Substitutions in a minibinder against bacterial glucose 1-dehydrogenase 1

The binder covered a surface of bacterial glucose 1-dehydrogenase 1 made up of a largely hydrophobic β-strand, the loop leading into it, neighbouring helices and the N-terminal segment. All structures and binding effects described here were predicted by computation, not measured.

Target sequence: MQISLQQQVALVTGASSGIGAGAAKALAAAGAAVVLNYNSQAAPAEALAAQINANGGRALAIGGDVSKEADVERLFAQTLDAFGHLDILVANSGLQKDANLVDMSLEDWNTVIGVNLTGQFLCARAAVRIFNRQGVRDGVSRAAGKIIHMSSVHQVIPWPGM

Starting 84-residue minibinder: GFIFINLQIFDADGNVYSAIFGIDSDNQIVVPSFEPDDDDDVEAVLILADGSQLRIRLTADGEATVEDDDDDDAIVVYARKRKR

Modelled complex:
Amino acid sequence: MQISLQQQVALVTGASSGIGAGAAKALAAAGAAVVLNYNSQAAPAEALAAQINANGGRALAIGGDVSKEADVERLFAQTLDAFGHLDILVANSGLQKDANLVDMSLEDWNTVIGVNLTGQFLCARAAVRIFNRQGVRDGVSRAAGKIIHMSSVHQVIPWPGM
Amino acid sequence: GFIFINLQIFDADGNVYSAIFGIDSDNQIVVPSFEPDDDDDVEAVLILADGSQLRIRLTADGEATVEDDDDDDAIVVYARKRKR
Repeated sequence: MQISLQQQVALVTGASSGIGAGAAKALAAAGAAVVLNYNSQAAPAEALAAQINANGGRALAIGGDVSKEADVERLFAQTLDAFGHLDILVANSGLQKDANLVDMSLEDWNTVIGVNLTGQFLCARAAVRIFNRQGVRDGVSRAAGKIIHMSSVHQVIPWPGM
Repeated sequence: GFIFINLQIFDADGNVYSAIFGIDSDNQIVVPSFEPDDDDDVEAVLILADGSQLRIRLTADGEATVEDDDDDDAIVVYARKRKR
């Protein structure tokens, strides 16, 4: 089966590197317009967006800290301004702490968990509000929207230096 | 390492199809395609970073099946259908 996301719009959080960048590339290759969110490192996200656009896709990099409610509201508003709707959220943004398991404090753990869960909650809430308002677009997708929450045990509980 | 994915698909009637997957892959990509068949089942396709596809059918009664040609890439953990 060949997969086409033509006329769909995807927003990928944490899209400047790693899993998020890979998801953005794959979504664009499948035909979706892609918003690549980044927190503080604009250059890799902008370079990836430019690469997608140069290859005939549609991509836009937008900065924002998804743990901040105002940043999330702006990010989703800018996504709608650029592409008119939202079909796919990839909620990948999260804080990692590079520490051996035995060295990680409870405070470090609580910080990582709090930021990761808050960001995914705020983005999921914003996406669902849009899905409810926009409904299904006939001929484009049979779903009002799709959300992918990504997490890794390694991102939350670092392995001993193996 | 494992990557855990919670997939949610929202339909026109306000139902939410939800499934959780564990994927033993190298930090890689999920590209969902929602193409429900005419009998109210939901089909999603996850595209992994190595280009392989994991096809998932979510039935109207909340069961999930994996139609993958590489069973080592994912584990179906939980699926349900719910109203929003």

Binder Phe4, Asn6, Gln8 and Phe10, on strand 1, formed backbone hydrogen bonds along target residues Ala144 to Ser151, while strands 3 and 4 added side-chain packing. Each binder mutant was compared with the reference, the best design up to that point.

The first mutant combined Phe4Leu, Asp11Ile and Gln53Ala. Phe4 had paired with target Ser151, while Asp11 grazed target Ala144 and Gln53 the target's N-terminus. The substitutions were predicted to weaken binding and were dropped. The complex could not be modelled reliably, leaving the cause unknown.

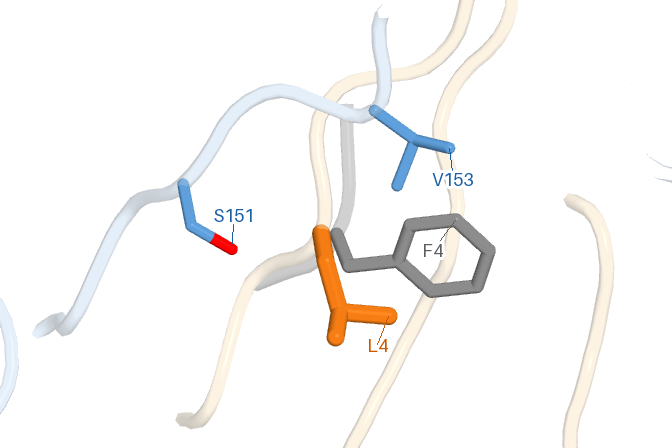
Phe4Leu beside target Ser151 and Val153, with the old side chain gray, the new one orange and target residues blue. The close-ups each come from a single predicted structure, whose polar contacts are dashed; the description keeps to bonds found in a majority of the models.

Asn27Met and Val30Tyr altered a loop residue resting on target Ile19 and a strand 3 residue just reaching target Ala23. Predicted affinity was maintained, and the reference stood. Tyr30 lay against target helix residues Gly22, Ala23 and Ala26, but Met27 made no lasting contact, so gains and losses may have cancelled.

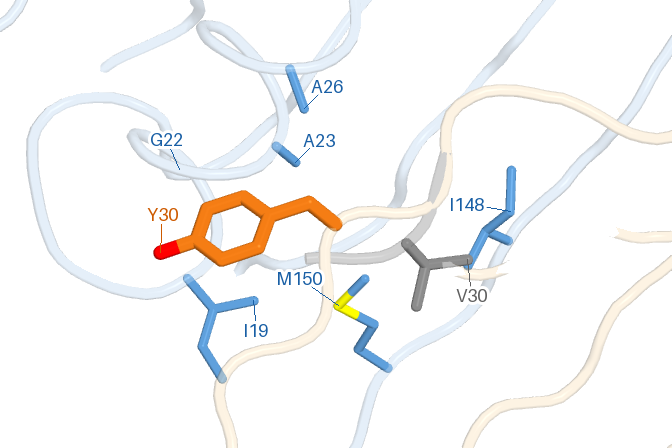
Val30Tyr beside target Ile19, Gly22, Ala23 and Ala26.

Phe10Asp and Phe34His replaced two phenyl rings, the former set among target Val128, Phe131, Gly145 and Ile147, the latter against target Arg142, Ala143 and Lys146. In prediction, this mutant looked like a worse binder than the reference and was discarded. No dependable pose emerged, although a carboxylate would plausibly be costly in the nonpolar site around position 10.

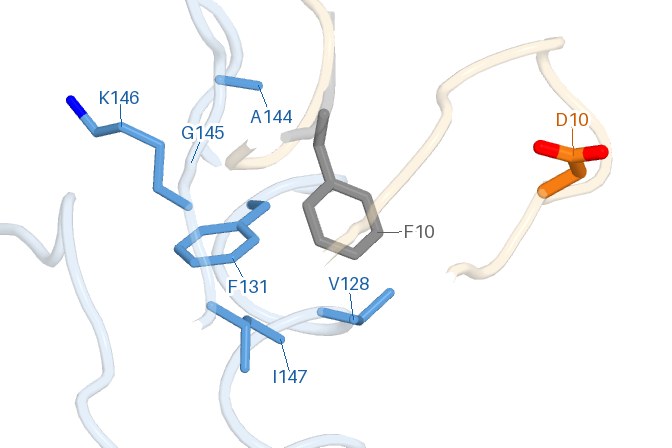
Phe10Asp laid onto the earlier design's pose, beside target Val128, Phe131 and Ile147.

Ile3Ser changed a strand 1 residue that brushed target Ile19 and Ser151, and Asp38Gln a loop residue salt-bridged to target Arg142. Following these substitutions, the binder was expected to bind about as strongly as before, and neither was kept. The salt bridge disappeared, perhaps offset by a new backbone hydrogen bond between binder Phe2 and target Val153.

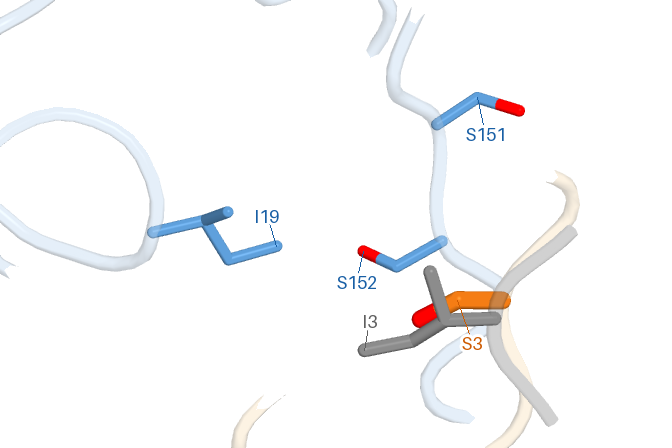
Ile3Ser beside target Ile19, Ser151 and Ser152.

Asn6Thr and Gln8Thr affected residues paired with target His149 and Ile147, respectively; Gln8 also hydrogen-bonded to that histidine. Overall, the computed change was neutral, and it was not adopted. Threonine suits β-strands and could preserve backbone pairing, but the pose was too uncertain to confirm this.

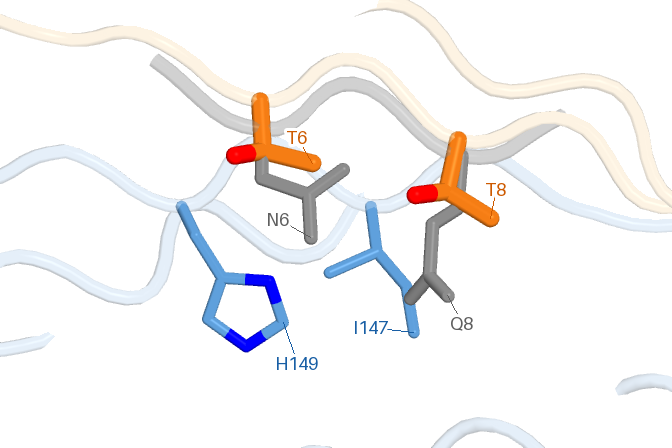
Asn6Thr and Gln8Thr beside target Ile147 and His149.

Phe10Met exchanged the ring next to target Val128 and Phe131, while Arg84Pro altered the binder's C-terminus, which had no stable contact. The pair was predicted to leave binding roughly as it was, and the reference remained. Methionine may be large and nonpolar enough to stand in for phenylalanine, though no reliable model showed it.

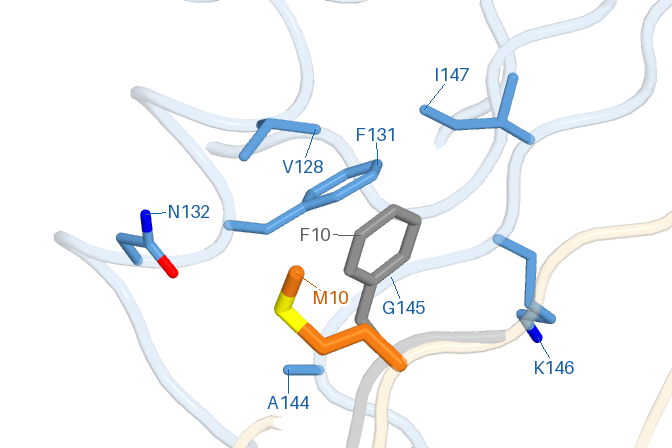
Phe10Met beside target Val128, Phe131 and Ile147.

Gln28Pro changed a loop residue skimming target Ile19, and Ser33Glu a strand 3 residue lying on target Ile3. Predicted affinity improved, and this mutant became the reference. Glu33 hydrogen-bonded to target Gln8 and Ser141 and formed a salt bridge with target Lys146, against which binder Phe34 no longer packed. The long acidic side chain appeared to suit this polar site, although Pro28 may also have helped by stiffening its loop.

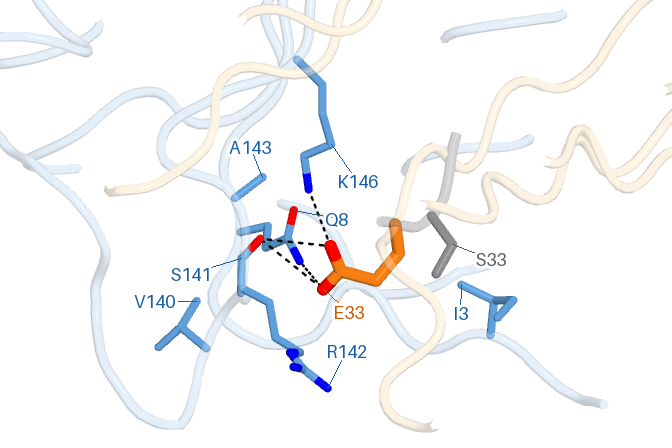
Ser33Glu beside target Ile3, Gln8, Ser141 and Lys146.

Gln8Thr was next combined with Asp24Pro and Phe34Pro. Gln8 had bonded to target Ile147 and His149, Phe34 had covered target Arg142 and Ala143, and Asp24 had no regular partner. The mutant looked like a far worse binder in prediction and was rejected. It had no trustworthy pose, possibly because proline, lacking an amide hydrogen, disrupted binder strands 2 and 3.

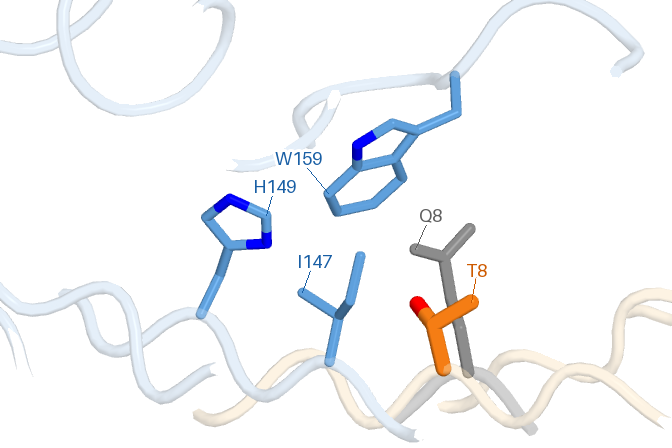
Gln8Thr beside target Ile147, His149 and Trp159.

Leu7Lys replaced a strand 1 residue lightly touching target Ile147 and Ile148, alongside Asp26Glu and Asp37Glu at loop positions without persistent contacts. After these changes, the binder was expected to bind far more weakly, so the reference was retained. The binding geometry was unresolved, but a charge beside the target's hydrophobic strand was a plausible cause.

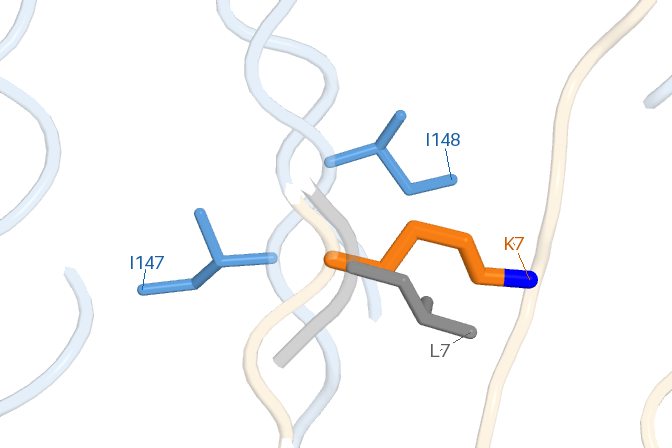
Leu7Lys beside target Ile147 and Ile148.

Val31Gly, Pro32Val and Ala49Leu were introduced together. In the reference, Val31 and Pro32 on strand 3 only grazed target Leu5 and Lys146, respectively, and loop residue Ala49 had no consistent contact. The computed result was a large improvement, making this the new reference. Val32 packed against target Lys146 and Leu49 against target Gly22. Binder Ile5, Val30 and Ile47 also gained packing with target Met150, Ala23 and Leu5, respectively, although binder Ile3 lost its packing with target Ile19. A more regular strand 3 and added nonpolar surface may have seated the sheet better, but no substitution was tested alone.

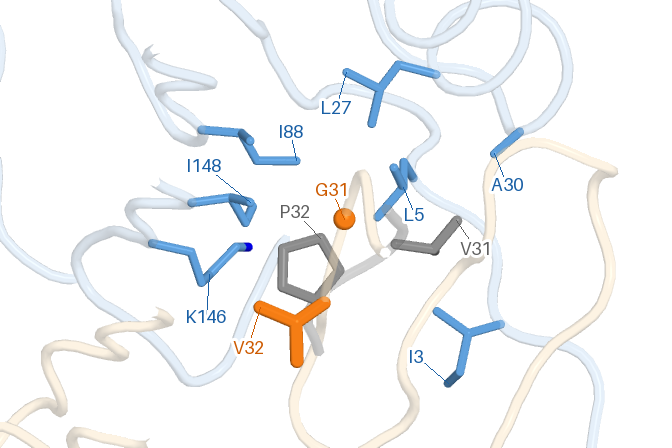
Val31Gly and Pro32Val beside target Leu5, Leu27, Lys146 and Ile148.

Asp37Glu, at a loop position with no fixed partner, accompanied Gln53Val on strand 5, where glutamine had packed against and hydrogen-bonded to target Gln2 and Ile3. These substitutions were predicted to weaken binding and were not kept. Val53 merely brushed target Ile3, suggesting that a short side chain without a polar group could not hold the target's N-terminus.

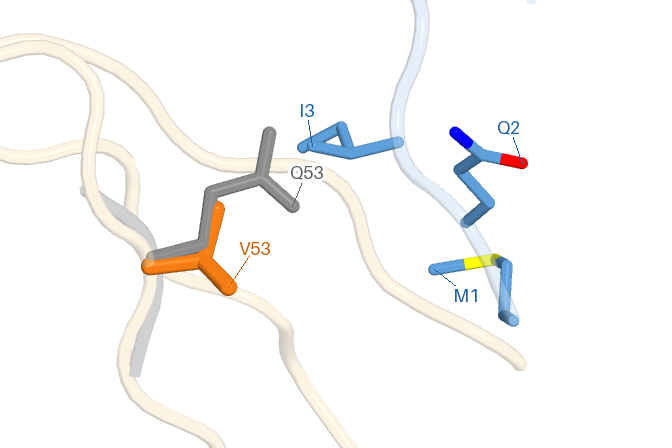
Gln53Val beside target Met1, Gln2 and Ile3.

Asn6Thr and Gln8Thr, opposite target His149 and Ile147, returned with Asp72Pro at a loop position lacking stable contacts. Predicted affinity worsened, and the reference stood. Backbone pairing survived, but position 6 stopped packing against target His149. Because the threonines had been neutral earlier, either the proline or the changed background may have been responsible.

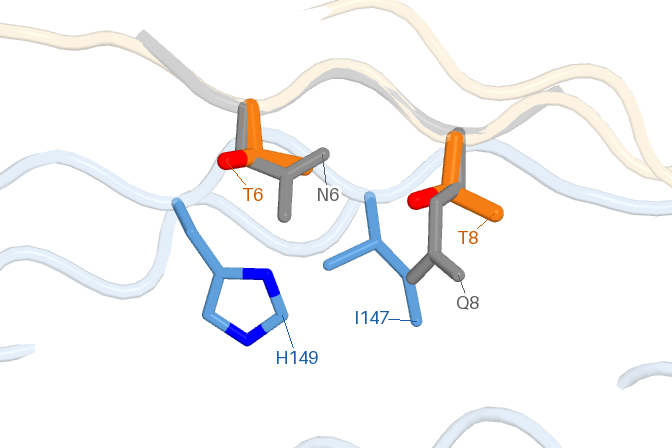
Asn6Thr and Gln8Thr beside target Ile147 and His149.

Val32Leu, Asp37Lys and Leu48Tyr were then combined. Val32 had rested on target Lys146, Leu48 had just reached target Ala26, and Asp37 had no lasting contact. The modelled mutant looked like a far worse binder and was set aside. Leu32 added packing with target Ile148, so the contacts did not explain the result.

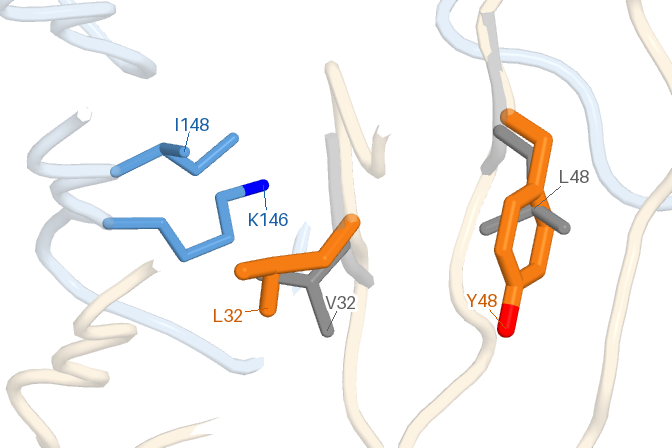
Val32Leu and Leu48Tyr with target Lys146 and Ile148.

Phe34Tyr altered the ring on target Arg142 and Ala143, and Leu49Asp the side chain on target Gly22. With both in place, the binder was expected to bind far more weakly, and neither was retained. Those contacts persisted, but binder Ile5 lost its packing with target Met150. Partly burying a carboxylate or hydroxyl may have been unfavourable.

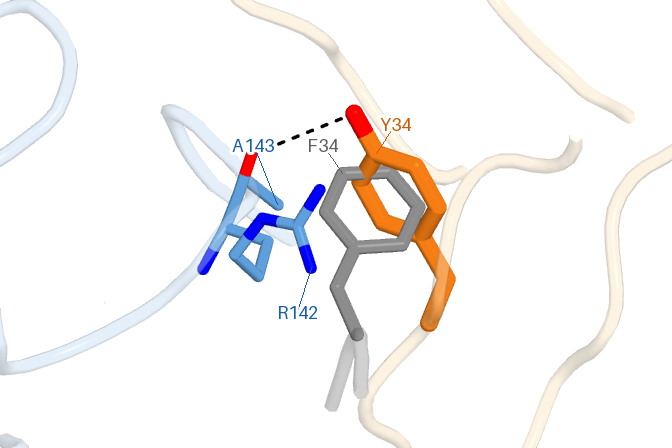
Phe34Tyr beside target Arg142 and Ala143.

Ile5Trp and Ile9Ser replaced strand 1 residues lying on target Met150 and Lys146, while Pro36Asp changed a loop residue grazing target Arg142. The prediction amounted to a large setback, leaving the reference in place. Trp5 additionally reached target Ile148 and Asp36 formed a salt bridge with target Arg142, but Ser9 made only glancing contacts and binder Phe10 lost its packing with target Gly145. Looser packing at this end of the strand may have outweighed the gains.

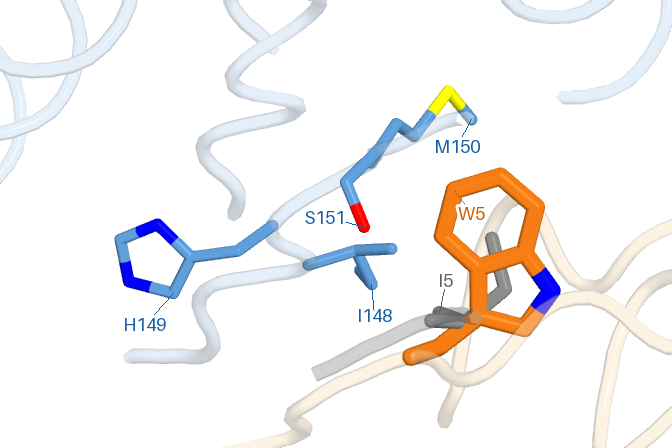
Ile5Trp beside target Ile148, His149, Met150 and Ser151.

Phe10Val, in the site lined by target Val128, Phe131 and Ile147, came with Ile29Val and Asp37Trp in loops. Ile29 had skimmed target Ile148 and Met150, and Asp37 had no regular partner. The substitutions were predicted to weaken binding greatly and were dropped. Val10 kept its backbone bonds and its contact with target Phe131 but no longer packed against target Val128, Gly145 or Ile147, suggesting that it underfilled the site.

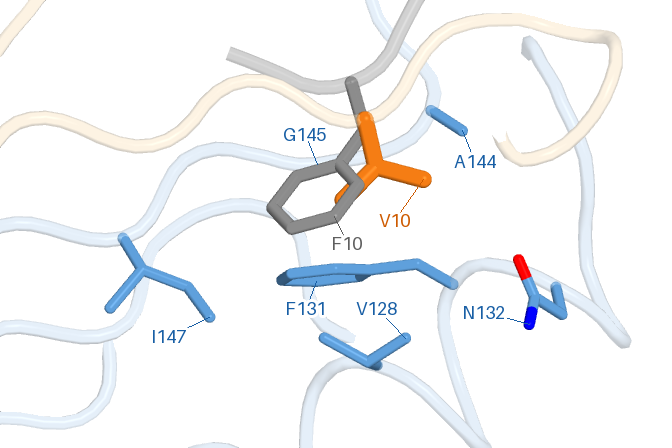
Phe10Val beside target Val128, Phe131, Gly145 and Ile147.

The best design carried Gln28Pro, Val31Gly, Pro32Val, Ser33Glu and Ala49Leu. Its interface was modelled with confidence, and it was predicted to bind far better than the starting design.

Final sequence: GFIFINLQIFDADGNVYSAIFGIDSDNPIVGVEFEPDDDDDVEAVLILLDGSQLRIRLTADGEATVEDDDDDDAIVVYARKRKR

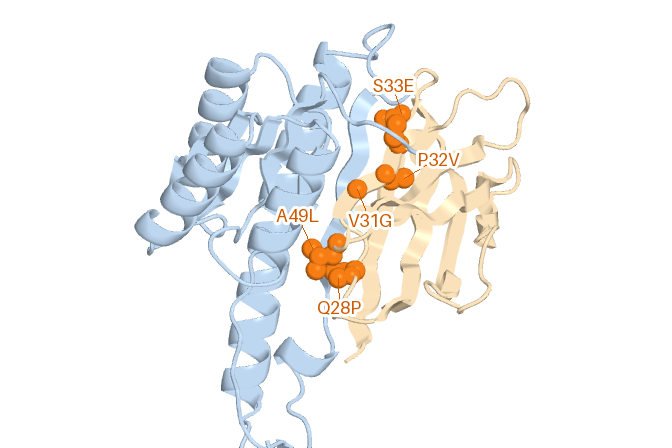
The final complex, with the target pale blue, the binder pale orange and side chains that differ from the start as orange spheres.

The predictions favoured a binder strand paired with target Ala144 to Ser151 through positions 4, 6, 8 and 10, with nonpolar side chains at 5, 7 and 9 and a large hydrophobic one at 10. On strand 3, they favoured Gly31 and Val32, an acidic residue at 33 facing target Lys146 and Ser141, and Phe34 over target Arg142 and Ala143. Binder Leu49 against the target helix and a hydrogen-bonding Gln53 at the target's N-terminus extended the interface. Disfavoured mutants carried charges at binder positions 7, 10 or 49, small side chains at 9, 10 or 53, or new prolines within strands, and extra contacts alone did not ensure better predicted binding. Because substitutions always came in groups, these preferences for individual positions remained inferences.